Q: The target is an HMA domain-containing protein from Eubacteriales, possibly a single domain of it: MAGRTVKNRIEIGEKEVTALKNNPEIKNHQNITKTFKIGGLPGGQHDKEEIETYLSQINGVDKVVVNLEDSTVSVDFDPGAIHTDYLRGTLRSLGHDILG

The starting binder is a nanobody: EVQLVESGGGLVQAGGSLGLSCSASGLTSDGNRLGWYRQAPGKQREFVARIPQIGIAFYADTVKGRFTISRDNAKNTVYLQMNSLKPEDTAVYYCSSISRSGTVYWGQGTLVTVSS

In silico complex, binder last:
Amino acid sequence: MAGRTVKNRIEIGEKEVTALKNNPEIKNHQNITKTFKIGGLPGGQHDKEEIETYLSQINGVDKVVVNLEDSTVSVDFDPGAIHTDYLRGTLRSLGHDILG
Amino acid sequence: EVQLVESGGGLVQAGGSLGLSCSASGLTSDGNRLGWYRQAPGKQREFVARIPQIGIAFYADTVKGRFTISRDNAKNTVYLQMNSLKPEDTAVYYCSSISRSGTVYWGQGTLVTVSS
């Protein structure tokens, strides 16, 4: 465990909001994809693996793809669980400027 | 000017331990990712470990479980504790700093020799 206070979405809902778990139409969020242009990735595959591994562990993030050719990070996430600004802050904390 | 100065290299027997440190000066922004690479004779420089300012360590598969990277942000110093050393770990170890924009700085290296 990475020391998070919330371990997964099922634990939050399993005791109090069972109806949401059992009826997917009540959960009408769609994931969105945001692509961040970041500073250069001179570590190549290792920079990619570091970003993908860390961001993928964040609650609400479903998929992370780093494209080394254009230095972008694409994140597929639940906007009801996490804000885009948190993803930007996380990339900065991992040591990457956000260019666009 | 950015300077990276490694120390702690030397000769150690297989199975032994050695600690390296690297003092970084002249870093003009926070958020640099500090790390270690190594280069054995006749081989390309290879990644060993990296640690961003938030302290989440990343390792090459060949050193996981044996090496530990850590950093002291107040001192701008990065450490590499190397345990269970093997002759294959013999190399010049280079400290590195990668800025948020991707600029890479290198130290001059410190030699680690692991004798069988």

How does it sit on the target?

A: Every structure and outcome here is a prediction, as none of these binders has been made or assayed. Numbering runs sequentially along each chain.

The binder's R33, in CDR1, forms a salt bridge with target D47 and hydrogen bonds with target G95 and H96. In CDR2, R50 pairs with target D47 and E50, while P52, I54, I56 and F58 cover a helical surface made of target E50, Y54, S93 and L94. Framework F47 rests against target H46. In CDR3, I98 and V104 meet target P42, R100 lies along the target's R92 to D97 stretch, and S101 makes a backbone hydrogen bond with target G40.

Q: What does I56L, in CDR2, do?

A: It is predicted to destabilize the complex. Isoleucine lies against the ring of target Y54, whereas the leucine design has no reliable binding pose. The two side chains match in size and differ in branching, so shape may matter here. The starting design remains the parent, the one on which new substitutions are made.

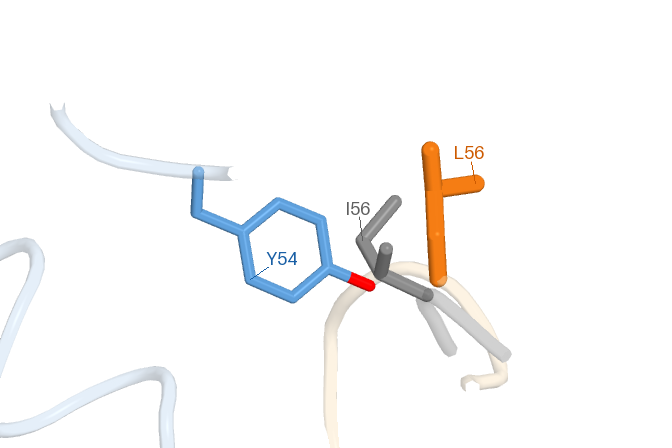
I56L is shown beside target Y54, with the old side chain gray, the new one orange and target residues blue. The close-ups each come from a single predicted structure, whose polar contacts are dashed; some don't hold up in repeat predictions, and the text doesn't count them.

Q: How about I54G together with S101G?

A: The pair is predicted to destabilize the complex greatly. In the parent, I54 contacts target S93 and L94, and S101 bonds to target G40. Glycine removes side chains and loosens both loops, which may be why this design cannot be placed with confidence. The two effects cannot be separated.

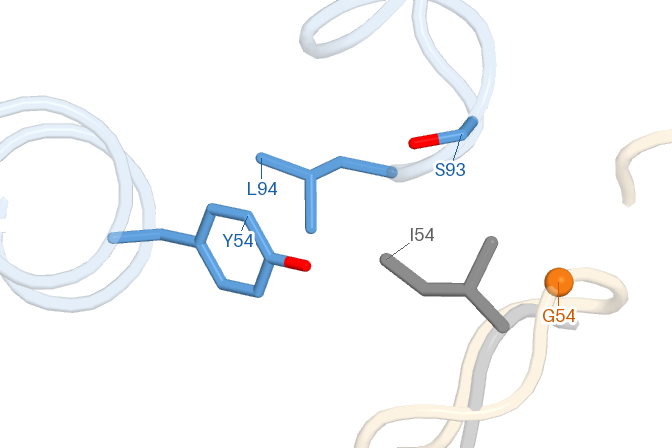
I54G is shown with target Y54, S93 and L94.

Q: And two prolines, G31P and I98P?

A: A large destabilization is predicted. Binder G31 only grazes target G95, while I98 sits against target P42, and no dependable pose emerges once both change. Proline restricts the backbone and removes an amide hydrogen, so either substitution could distort its loop.

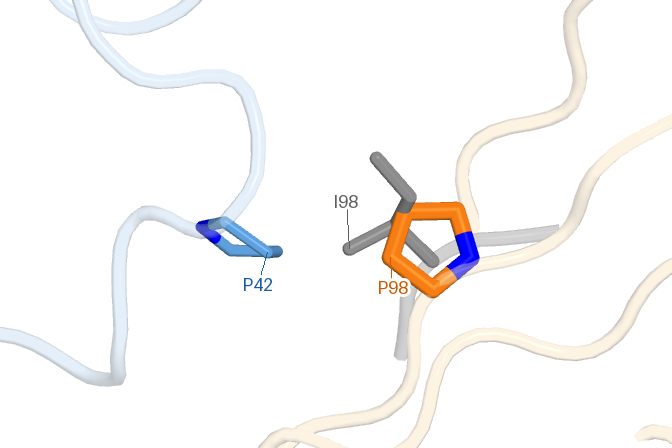
I98P is laid onto the parent's pose, next to target P42.

Q: What happens with R100Y in CDR3?

A: It is predicted to destabilize the complex severely. The arginine hydrogen bonds to the backbone of target R92, lies against target R92, G95, H96 and D97, and pairs its own backbone with that of D97. With tyrosine the binding mode is uncertain. A rigid ring probably cannot follow the same path as a long, flexible chain.

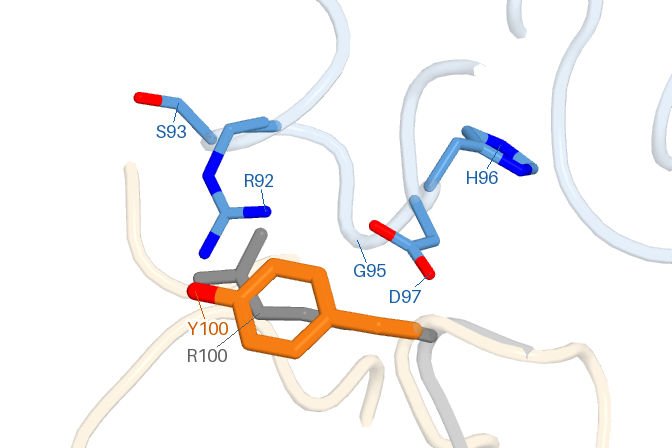
R100Y appears with target R92, S93, G95, H96 and D97.

Q: And R100L at the same position?

A: This is also predicted to destabilize the complex, though less than tyrosine. Leucine keeps the backbone pairing and the contacts with target G95, H96 and D97, but loses both the hydrogen bond and the packing at target R92. Elsewhere, binder R33 stops packing against target H96, and binder I54 against target L94. An aliphatic chain seems to do only part of arginine's job.

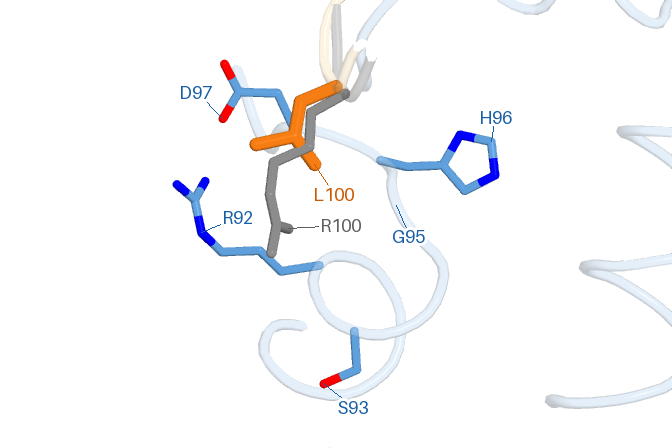
R100L appears with target R92, S93, G95, H96 and D97.

Q: What about P52M with R100Q?

A: Together they are predicted to destabilize the complex. Where proline rests on target L94, methionine merely brushes target L94 and E50. Glutamine preserves the hydrogen bonds to the backbones of target R92 and D97 but no longer packs against either residue. The same R33 and I54 contacts disappear as with R100L. Looser packing is a plausible cause, and either substitution could contribute.

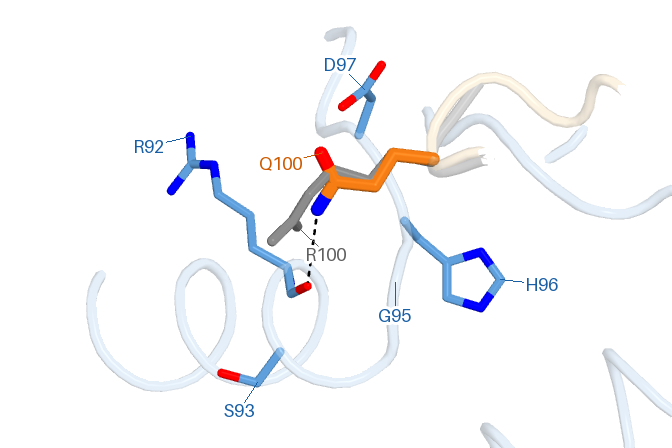
R100Q is drawn with target R92, S93, G95, H96 and D97.

Q: How does G31R, in CDR1, fare?

A: It is predicted to destabilize the complex strongly. The glycine makes only glancing contact with target G95, yet arginine leaves the design without a trustworthy pose. The position may have little room, or may need a backbone shape that glycine adopts easily.

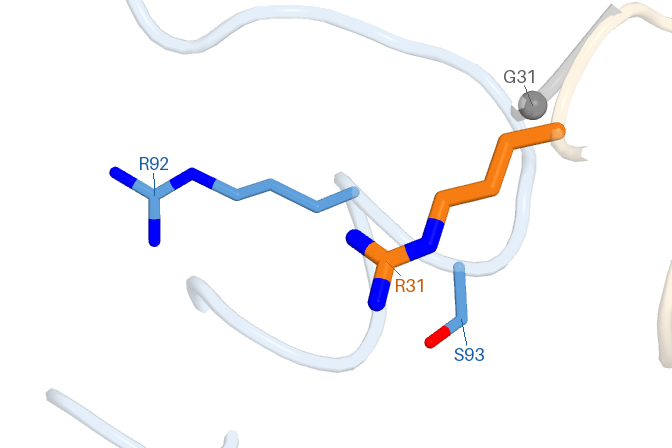
G31R is shown with target R92 and S93.

Q: What does F58A do in CDR2?

A: The prediction is a much less stable complex. The phenylalanine ring lies against target E50, which also pairs with binder R50. Alanine cannot cover the same surface, and its design has no well-defined pose. The ring may shelter that salt bridge as well as supplying packing.

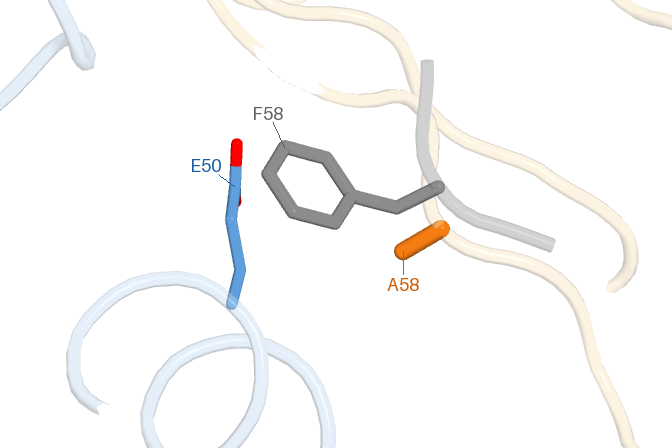
F58A is shown beside target E50.

Q: And I56S?

A: Serine is predicted to destabilize the complex greatly, more than leucine does. Isoleucine's contact with target Y54 gives way to an uncertain arrangement. Taken together, the two designs suggest that this tyrosine favors hydrophobic bulk, preferably in isoleucine's shape.

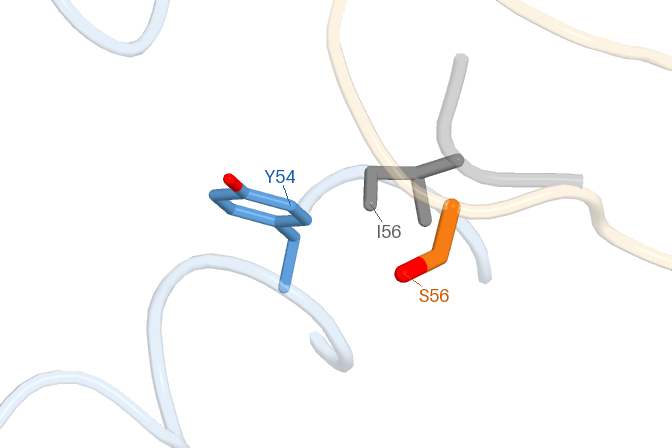
I56S is shown beside target Y54.

Q: What comes of combining P52Q and I98R?

A: They are predicted to destabilize the complex substantially. Binder P52 and I98 meet target L94 and P42 respectively, both nonpolar, and the new design finds no convincing fit. Burying polar or charged groups there is probably costly, though the share of each is unknown.

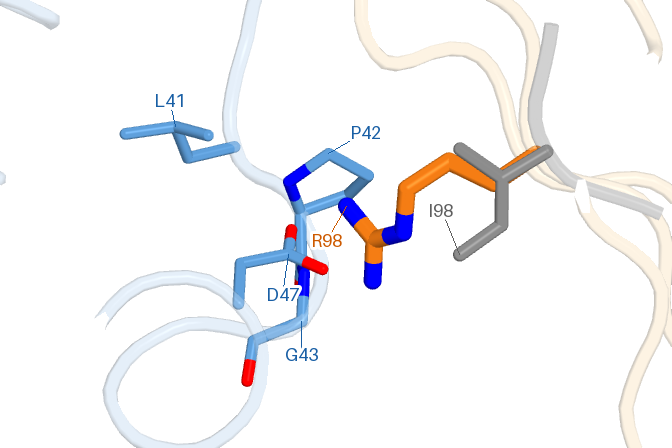
I98R is laid onto the parent's pose, with target L41, P42, G43 and D47.

Q: And F58H with G102Q?

A: Strong destabilization is predicted here too. In the parent, F58 covers target E50 and G102 skims target G40 and P42, but the new contacts cannot be read reliably. Histidine is smaller and more polar than phenylalanine, and glutamine adds bulk to CDR3, so either could be responsible.

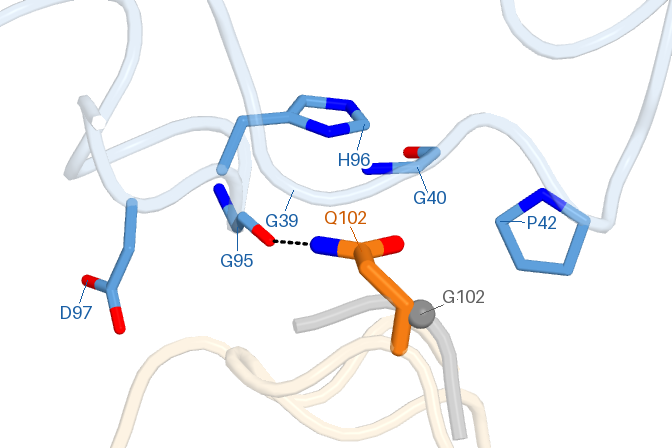
G102Q is drawn with target G39, G40, P42, G95, H96 and D97.

Q: What does P52V do on its own?

A: It is predicted to stabilize the complex, and this design becomes the parent. Valine sits against target L94, as proline does. Binder R33 loses its hydrogen bond to target H96 and binder I54 its contact with target L94, so the contacts do not explain the gain. A compact, branched side chain may fit better, or removing proline may let CDR2 relax.

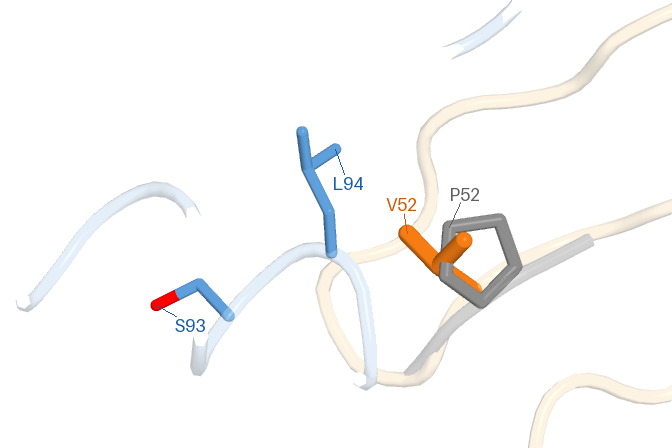
P52V is shown with target S93 and L94.

Q: On that parent, what about R100G and G102L?

A: This design is predicted to destabilize the complex severely. The parent's R100 runs along target R92, G95, H96 and D97, with backbone bonds to target G40 and D97, while G102 lightly touches target G40 and P42. No reliable pose remains. Removing the arginine side chain, crowding the loop with leucine, or both could account for it.

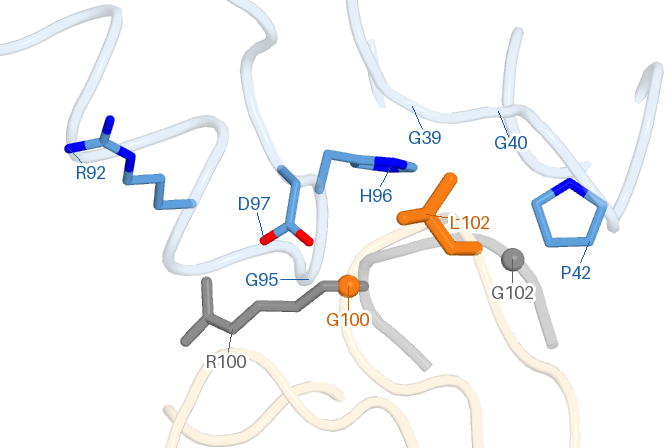
R100G and G102L appear with target G39, G40, P42, R92, G95, H96 and D97.

Q: What is the effect of R50E in CDR2?

A: It is predicted to destabilize the complex greatly. Arginine forms salt bridges with target D47 and E50, whereas the binder's new glutamate puts a negative charge close to both. Attraction most likely turns into repulsion.

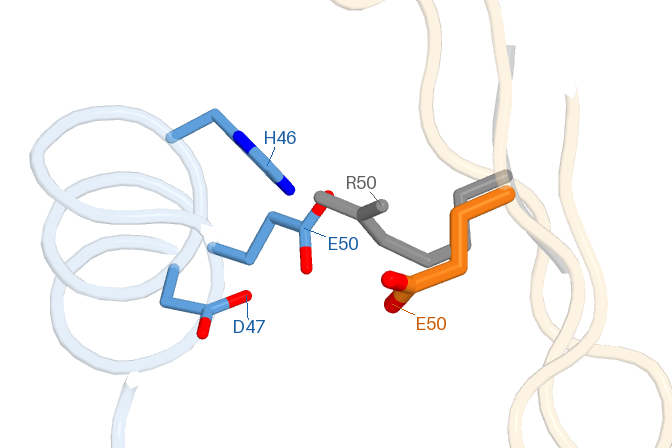
Binder R50E is shown with target H46, D47 and E50.

Q: How do Q53A and V104Q fare together?

A: They are predicted to stabilize the complex, and both join P52V in the new parent. Position 53, in CDR2, has no persistent target contact before or after. In CDR3, glutamine lies against target P42 just as valine does. Binder R33 regains its hydrogen bond to target H96, while binder R100 stops packing against that histidine. The restored bond may help, but neither substitution can be credited alone.

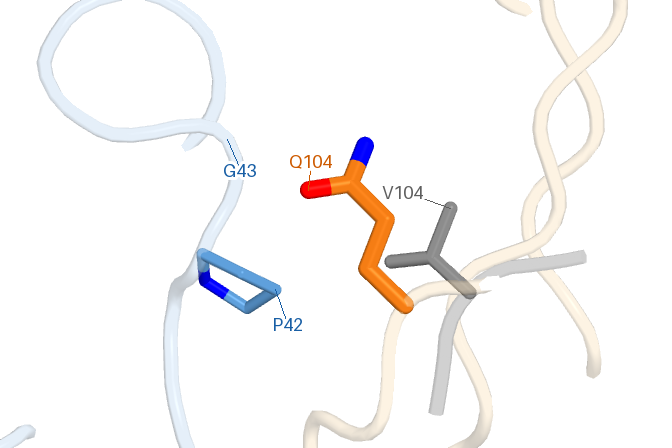
V104Q is shown with target P42 and G43.

Q: What about L34M in CDR1?

A: The predicted stability is essentially unchanged, and the parent is kept. Neither leucine nor methionine makes lasting contact with the target, which fits a neutral exchange of similar hydrophobic residues.

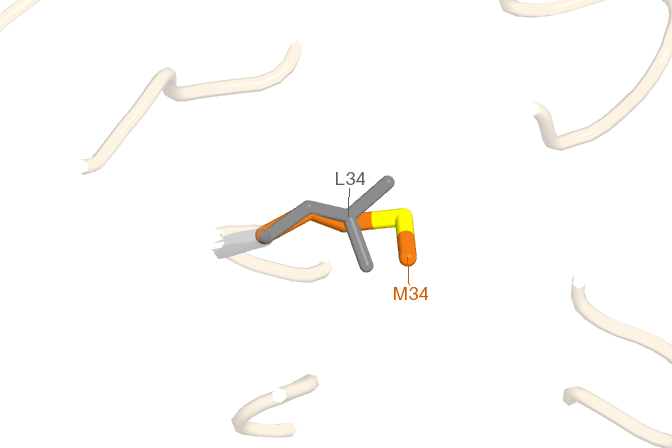
L34M is shown with no target residue near enough to draw.

Q: And D30S with S99T?

A: They are predicted to leave the complex about as stable as before, and are not carried forward. Binder position 30 has no steady contact either way, and both serine and threonine at 99 only graze target G95. A salt bridge appears between binder R100 and target D97, without an overall benefit.

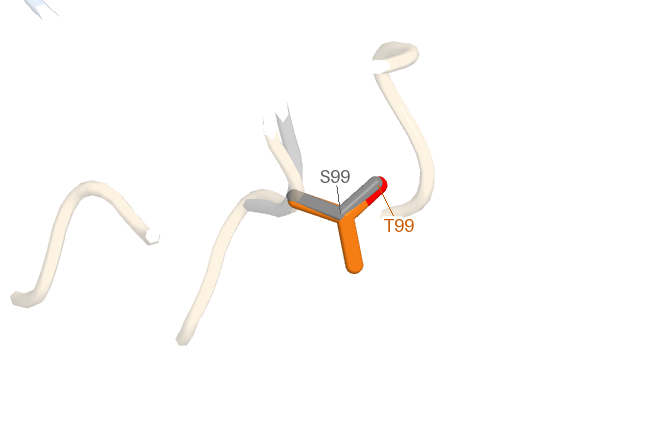
S99T is shown with no target residue near enough to draw.

Q: What does G102Y do in CDR3?

A: It is predicted to destabilize the complex strongly. Glycine just brushes target G40 and P42, and with tyrosine the binder cannot be placed confidently. This single substitution suggests a need for small size or backbone freedom, consistent with the paired designs carrying glutamine or leucine here.

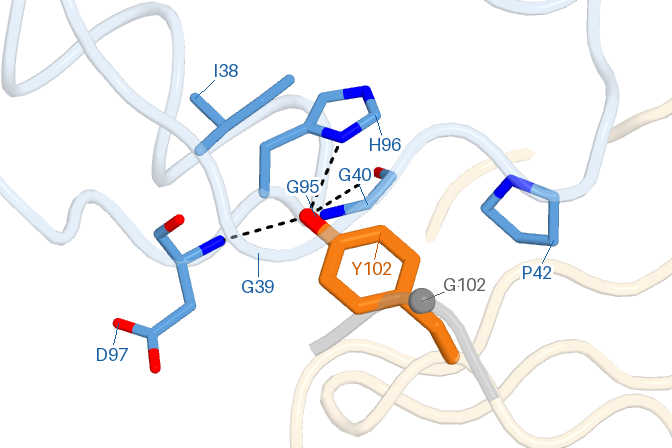
G102Y is drawn with target I38, G39, G40, P42, G95, H96 and D97.

Q: And I98L with R100K?

A: A large destabilization is predicted, although both substitutions are conservative. The parent's I98 meets target P42, and R100 bonds to the backbone of target R92 despite lying near its positive charge. The new pose is uncertain. Leucine branches differently and lysine lacks arginine's flat guanidinium group, so either may spoil the fit.

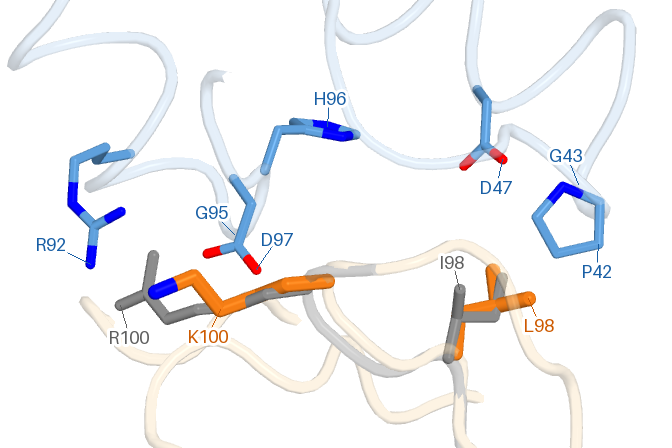
R100K and I98L are laid onto the parent's pose, with target P42, G43, D47, R92, G95, H96 and D97.

Q: Which design comes out best overall?

A: It is the one carrying P52V, Q53A and V104Q: EVQLVESGGGLVQAGGSLGLSCSASGLTSDGNRLGWYRQAPGKQREFVARIVAIGIAFYADTVKGRFTISRDNAKNTVYLQMNSLKPEDTAVYYCSSISRSGTQYWGQGTLVTVSS

Its complex is predicted to be much more stable than the starting one, with moderate confidence in the modelled interface.

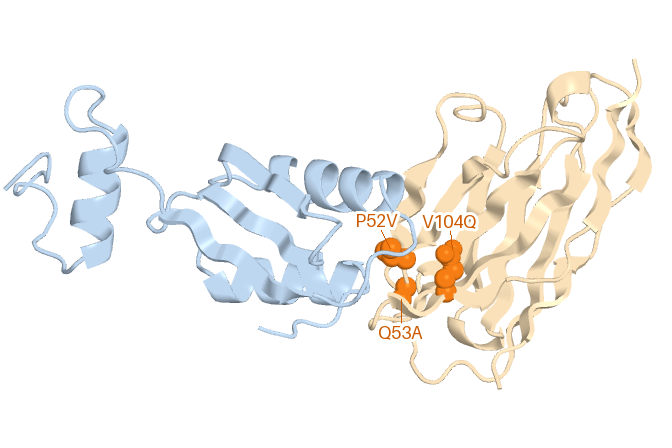
The final complex has the target in pale blue, the binder in pale orange and the substituted side chains as orange spheres.

Q: What does this target want from a binder?

A: The predictions favor positive charge facing target D47 and E50, supplied by binder R33 and R50, although only R50 is probed by a substitution. They also favor arginine at binder position 100, which combines hydrogen bonding with extended packing along target R92 to D97.

Around these, they favor closely fitted hydrophobic side chains: valine at 52 against target L94, isoleucine at 56 against target Y54, and phenylalanine at 58 against target E50. Binder I54 and I98 seem worth keeping, as do A53 and Q104, though that evidence comes only from paired substitutions.

The predictions disfavor an acid at binder position 50, trimming the side chains at 56 or 58, and bulky replacements for G31 or G102, even though those glycines hardly touch the target.